User: A tryptophan lies amid the strands of this site, with hydrophobic side chains and glutamates nearby. The target is a bacterial VOC domain-containing protein: MATDIDFGDELTIATQVADLDRAIAWYTEVLGSHLLFKIEEMGWAEVSSPVAKVAIGLSQVDKPKTTGLVPVWSVGDIDAARATLEAKNVRFDGETLTIPETVRLATFFDPDGNAWMLSQNLADPSASA

My starting minibinder is: SKEERYEEILREALPKFLAIEEAAKEQLRERYRRGEISEEELEELEQRLARALGYKFLKFANDLKEALNQ

Backbone model:
Amino acid sequence: MATDIDFGDELTIATQVADLDRAIAWYTEVLGSHLLFKIEEMGWAEVSSPVAKVAIGLSQVDKPKTTGLVPVWSVGDIDAARATLEAKNVRFDGETLTIPETVRLATFFDPDGNAWMLSQNLADPSASA
Amino acid sequence: SKEERYEEILREALPKFLAIEEAAKEQLRERYRRGEISEEELEELEQRLARALGYKFLKFANDLKEALNQ
């Protein structure tokens, strides 16, 4: 008999940051997150993300390290989203990639170098059905 | 030995981590009592808090092992 993994319906994406309060402020002011809770004595906080059951974990460490993982968030209008973030001095990795009629992608970074990606779907399989 | 020192330090640290978790859980319960979060939200946040404690304790243990092996 096969056994299933009984996953819950929530996710925490843990990141490393050099300054916990600065990171909390960045995610709340730039990405529109709100603080879920903070544990000062452990150097940990969780903030909300654009996806209801996904939290962003902020782990304060002396020398933050990043990974090769780049979480991807869906947006309706990537040009508007990029413009909003750039107005708040967010650094992007090059130009927005466009694959016609397929997808647009743009990567940006938090102050500690953690990478996030925006994705805009250009395909509409049910258009004018 | 390094292994004995490592284990001793972990044994001493764990109760401190657990005390911090309990204080943080009480802060969540206070938010619930004030009506700032629902009972369902309290349950979710307590689960996230326990996970966070485990994450930070594991990181502490890994950092300690690295430091003692240098």

Model: Every structure and outcome here is predicted rather than measured. Each variant makes replacements in the incumbent, the best binder so far.

User: Does glutamine 47 to arginine make the binder less sticky?

Model: No, it is predicted to be stickier, and becomes the incumbent. On the second helix, Gln47 only grazes target Glu10. Arginine forms a salt bridge there, which apparently outweighs its proximity to the target's positive Lys53.

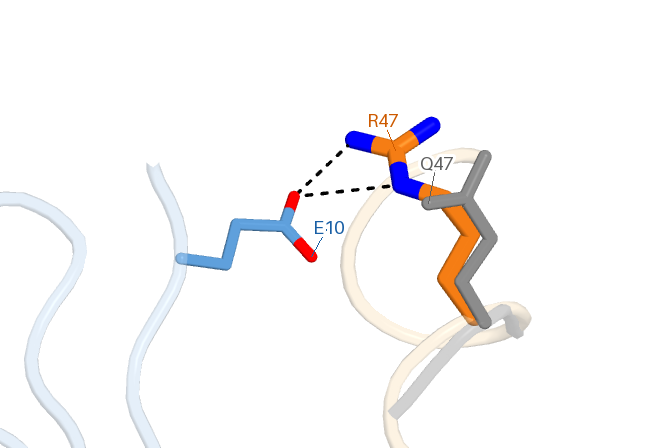
Glutamine 47 (gray) to arginine (orange), with target Glu10 (blue). In every panel, a dashed line is a polar contact in that particular model; only those that persist from model to model count as bonds in the text.

User: How would arginine 31 to glutamine with arginine 48 to isoleucine fare?

Model: Likely far worse than the incumbent. Arg31, on the first helix, hydrogen-bonds to target Leu36's backbone. Arg48 pairs with target Glu46, rests on Phe37, and hydrogen-bonds to Thr12 and the Leu11 and Lys53 backbones. Isoleucine cannot make those polar contacts, but the variant has no reliable placement, and either replacement could be responsible.

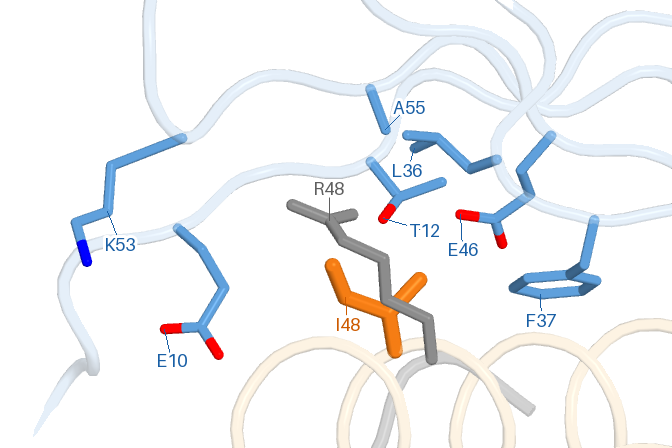
Arginine 48 to isoleucine, with target Thr12, Phe37 and Glu46.

User: Does binding rise after glutamine 27 to tyrosine and arginine 48 to methionine?

Model: No, predicted binding falls steeply. Gln27 has no lasting target contact, so suspicion rests on losing Arg48's charge and hydrogen bonds. Where this variant sits is uncertain.

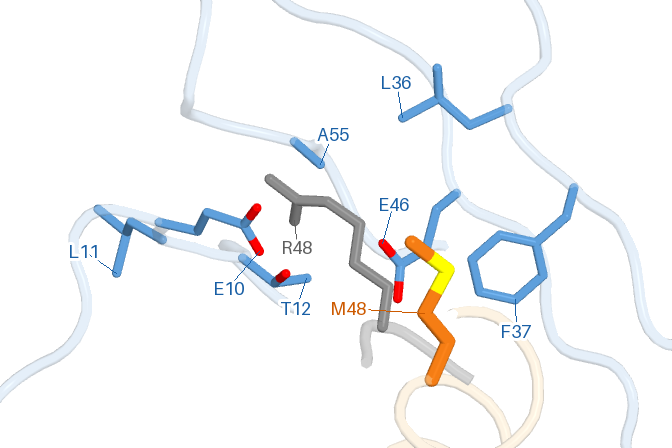
Arginine 48 to methionine, with target Leu11, Thr12 and Glu46.

User: Gain, loss or no change from glutamate 44 to methionine and lysine 56 to tyrosine?

Model: A predicted loss. Methionine gives up Glu44's salt bridge to target Lys53. Tyrosine still touches target Met42, but lacks lysine's contact with Trp44 and hydrogen bonds to Ser59 and the Met42 backbone. Either loss may matter.

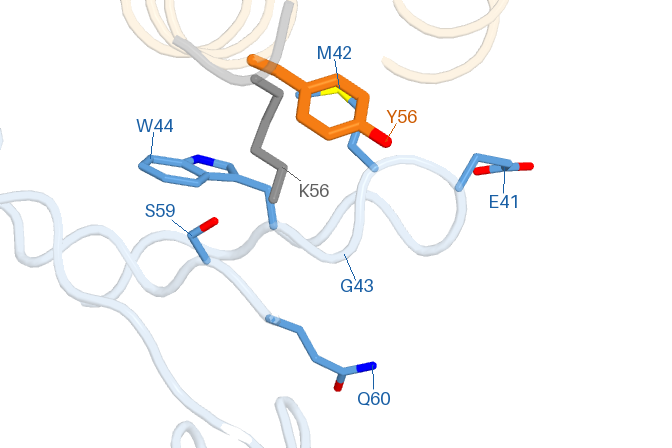
Lysine 56 to tyrosine, with target Met42, Trp44 and Ser59.

User: Is the binder less sticky with arginine 48 to asparagine and arginine 51 to histidine?

Model: Yes, far less in the prediction, with no dependable bound arrangement. The shorter side chains probably cannot replace the arginines' salt bridges to target Glu46 and Glu10.

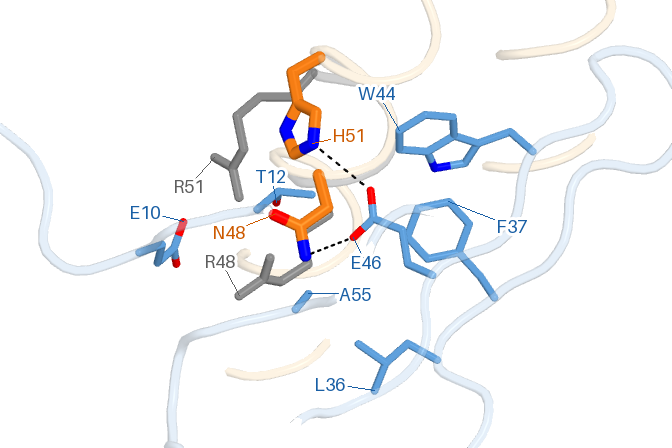
Arginine 48 to asparagine and arginine 51 to histidine, with target Glu10 and Glu46.

User: Were the binder to carry leucine 49 to phenylalanine and leucine 53 to methionine, how would it fare?

Model: Likely worse. Both keep their target partners, Phe37 and Ile39 for position 49 and Met42 for 53. However, binder Arg31 and Arg48 each lose a hydrogen bond to the target backbone, perhaps because the bulkier ring shifts the helices.

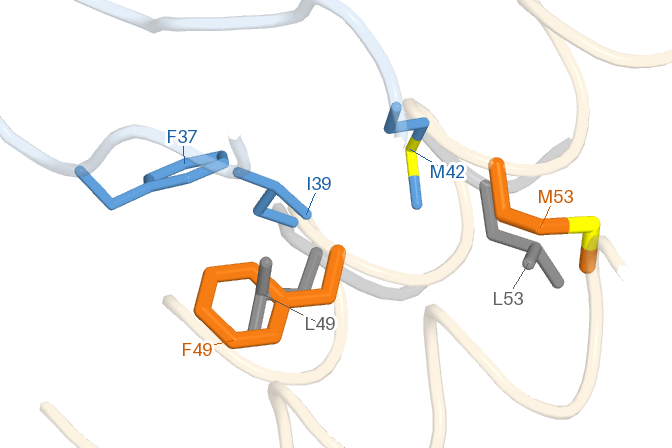
Leucine 49 to phenylalanine and leucine 53 to methionine, with target Phe37, Ile39 and Met42.

User: Determine whether binding rises after leucine 49 to valine and lysine 59 to glutamate.

Model: Yes, computed binding rises, and both replacements are kept. The smaller valine still meets target Phe37 and Ile39. Where lysine merely brushes target Gln16 and Val61, glutamate hydrogen-bonds to target Ser59. Either could supply the gain.

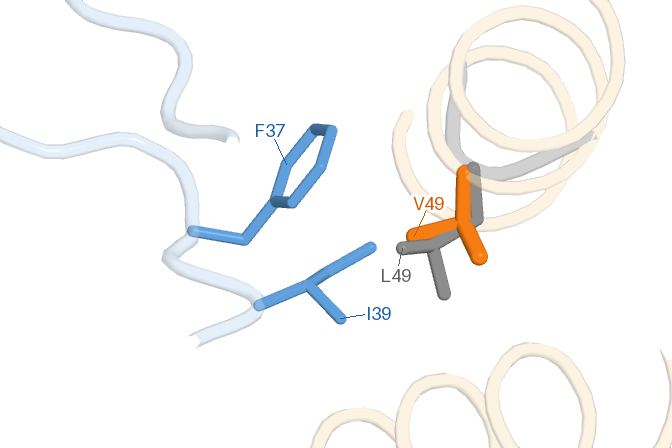
Leucine 49 to valine, with target Phe37 and Ile39.

User: Gain, loss or no change from alanine 24 to tyrosine and lysine 56 to methionine?

Model: A modelled loss. Tyrosine keeps alanine's contact with target Ile39 and adds Lys38, Glu40 and Glu41. Methionine lies against target Ile39, Met42 and Trp44 but lacks lysine's hydrogen bonds, and binder Glu59 loses its own. The added contacts seemingly cannot compensate.

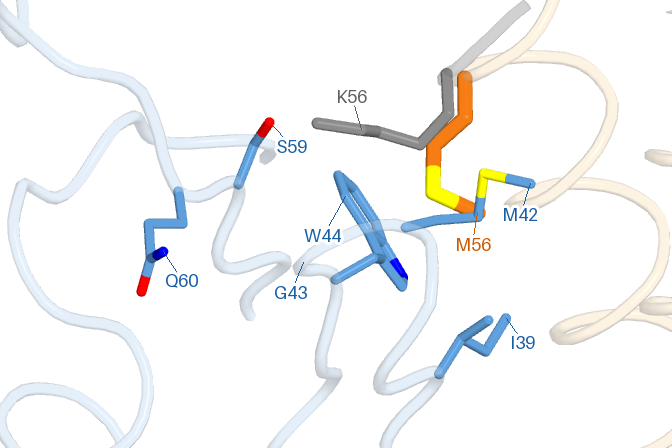
Lysine 56 to methionine, with target Met42, Trp44 and Ser59.

User: Do alanine 52 to glycine and leucine 53 to methionine make the binder less sticky?

Model: No, it is expected to be stickier, and both carry forward. Glycine largely surrenders alanine's packing against target Phe37 and Trp44. Methionine settles against target Ile39 and Met42, where leucine only skims Met42, and binder Phe17 now reaches Met42 too. Removing the methyl may let the helix sit closer.

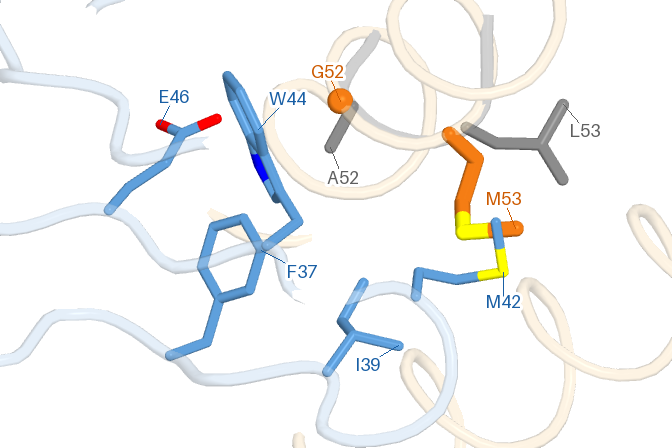
Alanine 52 to glycine and leucine 53 to methionine, with target Ile39, Met42 and Trp44.

User: How would arginine 51 to lysine with glycine 52 to alanine compare?

Model: Likely worse than the incumbent. Lysine keeps the salt bridge to target Glu10 but not arginine's packing there. Alanine regains target Phe37 and Trp44, so the contacts do not clearly explain the decline.

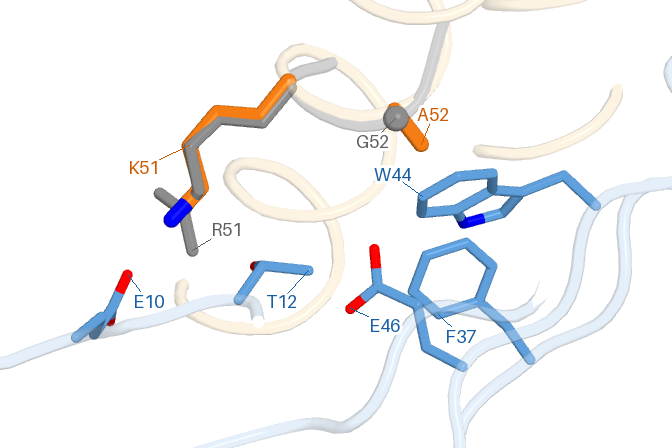
Arginine 51 to lysine and glycine 52 to alanine, with target Glu10, Phe37 and Trp44.

User: Does binding rise after arginine 48 to aspartate?

Model: No, predicted binding drops sharply. Aspartate still touches target Phe37, but loses arginine's polar network and puts negative charge near Glu10 and Glu46. Binder Arg51 switches from Glu10 to Glu46. This lone replacement isolates position 48, where both lost bonds and repulsion probably hurt.

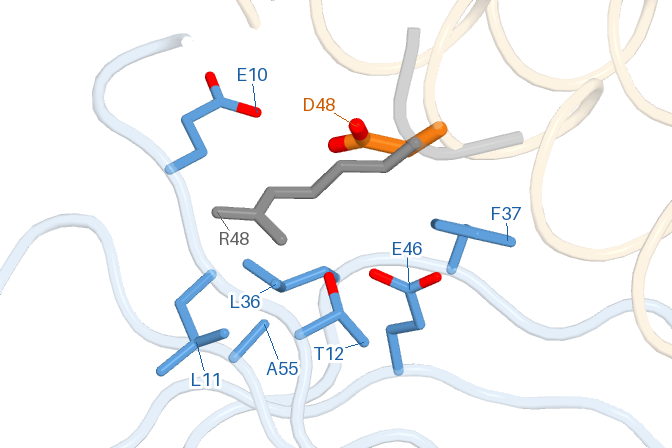
Arginine 48 to aspartate, with target Glu10, Phe37 and Glu46.

User: Gain, loss or no change from glycine 52 to leucine and glutamate 59 to isoleucine?

Model: A large predicted loss. Unlike glycine, leucine presses against target Phe37, Ile39 and Trp44, yet binder Ile20, Arg48 and Arg51 lose some packing, suggesting a wedge. Isoleucine also forfeits the hydrogen bond to target Ser59.

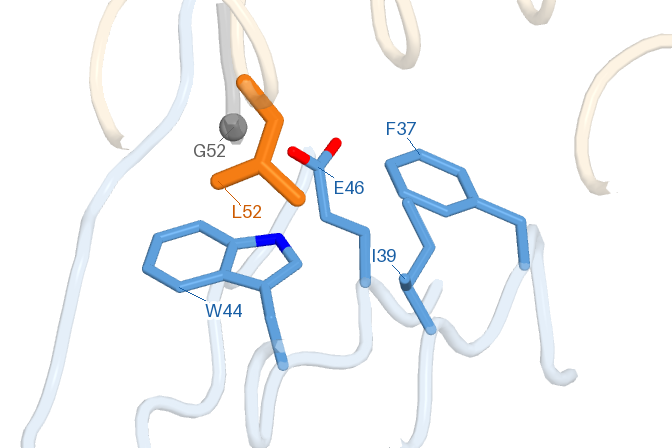
Glycine 52 to leucine, with target Phe37, Ile39 and Trp44.

User: With arginine 51 to leucine and methionine 53 to leucine, is the binder less sticky?

Model: Yes, much less, as modelled. Leu51 touches target Thr12 but cannot pair with Glu10 as arginine does. Leu53 keeps target Met42 and loses Ile39, perhaps for lack of reach.

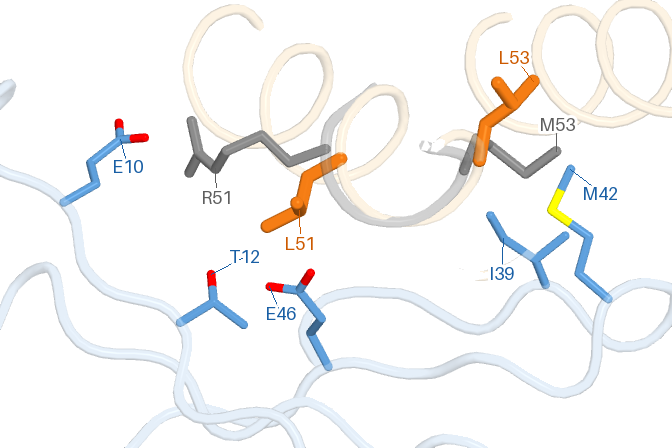
Arginine 51 to leucine and methionine 53 to leucine, with target Glu10, Ile39 and Met42.

User: Were the binder to carry isoleucine 20 to phenylalanine, how would it fare?

Model: Likely worse. Both side chains lie against Glu41 and Met42 on the target's helix, but binder Met53 loses target Ile39. The larger ring may disturb neighbouring packing.

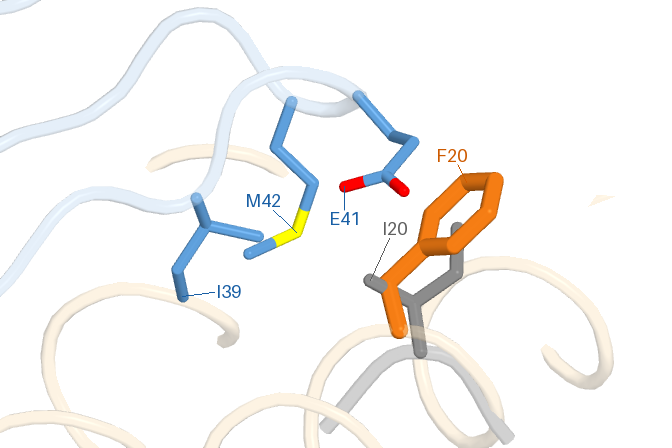
Isoleucine 20 to phenylalanine, with target Ile39, Glu41 and Met42.

User: Determine whether binding rises after arginine 47 to tyrosine and arginine 48 to phenylalanine.

Model: No, computed binding falls a long way. Tyrosine hardly reaches target Glu10, while phenylalanine rests on Glu10 and Phe37. Neutral rings appear to be poor substitutes for the arginines' salt bridges and hydrogen bonds, even with binder Arg51 taking over target Thr12 and Glu46.

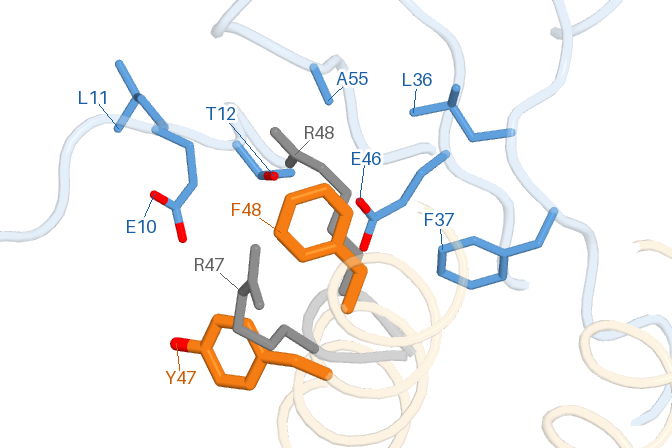
Arginine 47 to tyrosine and arginine 48 to phenylalanine, with target Glu10, Phe37 and Glu46.

User: Gain, loss or no change from glutamate 44 to aspartate?

Model: An expected loss. Either acid sits near the like-charged target Glu10. With the shorter one, binder Arg48 loses its bond to target Leu11 and binder Arg51 its packing against Glu10, so the cost may be indirect.

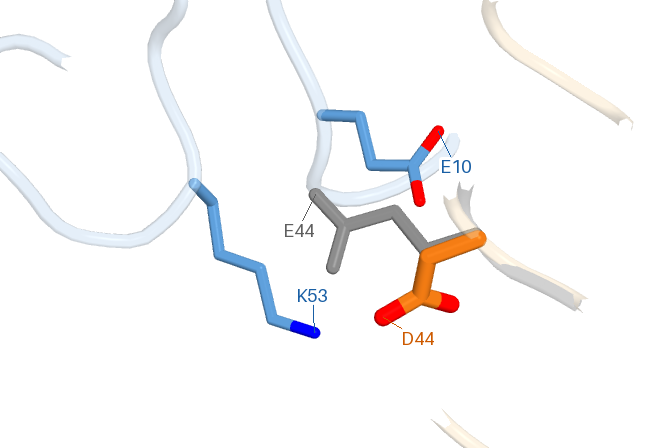
Glutamate 44 to aspartate, with target Glu10 and Lys53.

User: Do alanine 24 to isoleucine and arginine 47 to lysine leave the binder less sticky?

Model: Yes, it is predicted to be far less sticky. Lysine keeps the charge but misses target Glu10. Isoleucine touches target Ile39 as alanine does, but binder Arg31 and Arg48 lose their bonds to the target backbone, possibly displaced by the added bulk.

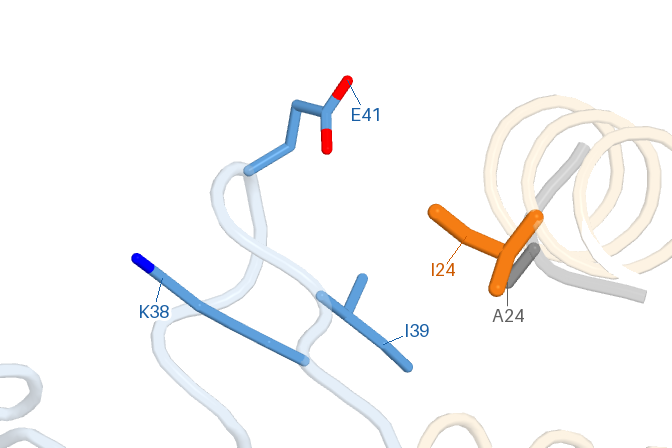
Alanine 24 to isoleucine, with target Lys38, Ile39 and Glu41.

User: Which design comes out best, and what does this target want?

Model: The final incumbent carries Arg47, Val49, Gly52, Met53 and Glu59, and is predicted to bind far better than the start: SKEERYEEILREALPKFLAIEEAAKEQLRERYRRGEISEEELEELERRVARGMGYKFLEFANDLKEALNQ

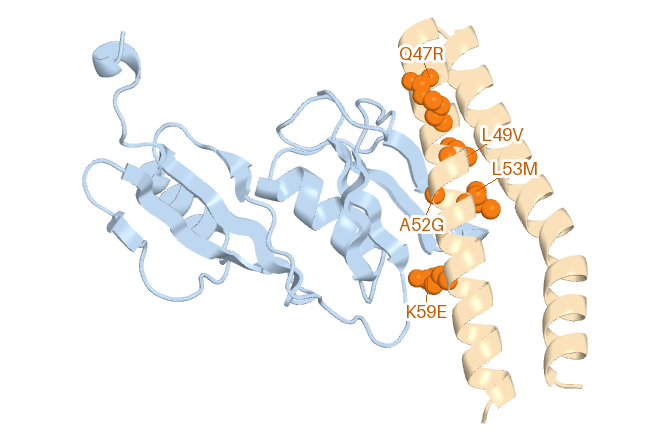
The final complex, with the target pale blue, the binder pale orange and the replaced side chains as orange spheres.

The predictions favor arginines at binder positions 47, 48 and 51, facing target Glu10 and Glu46. Every variant lacking Arg48 fares far worse. Those with lysine at 47 or 51 also decline, though each carries a second replacement.

Across target Phe37, Ile39, Met42 and Trp44, they favor compact Ala24, Val49 and Gly52 beside Ile20 and flexible Met53, with Phe17 and Tyr55 adding packing. Binder Arg31, Lys56 and Glu59 supply the surrounding hydrogen bonds. Much of this rests on paired replacements, so individual contributions remain uncertain.

They disfavor negative charge at binder position 48, a shorter acid at 44, losing Lys56's hydrogen bonds, and extra bulk at 20, 24, 49 or 52, even where it adds contacts.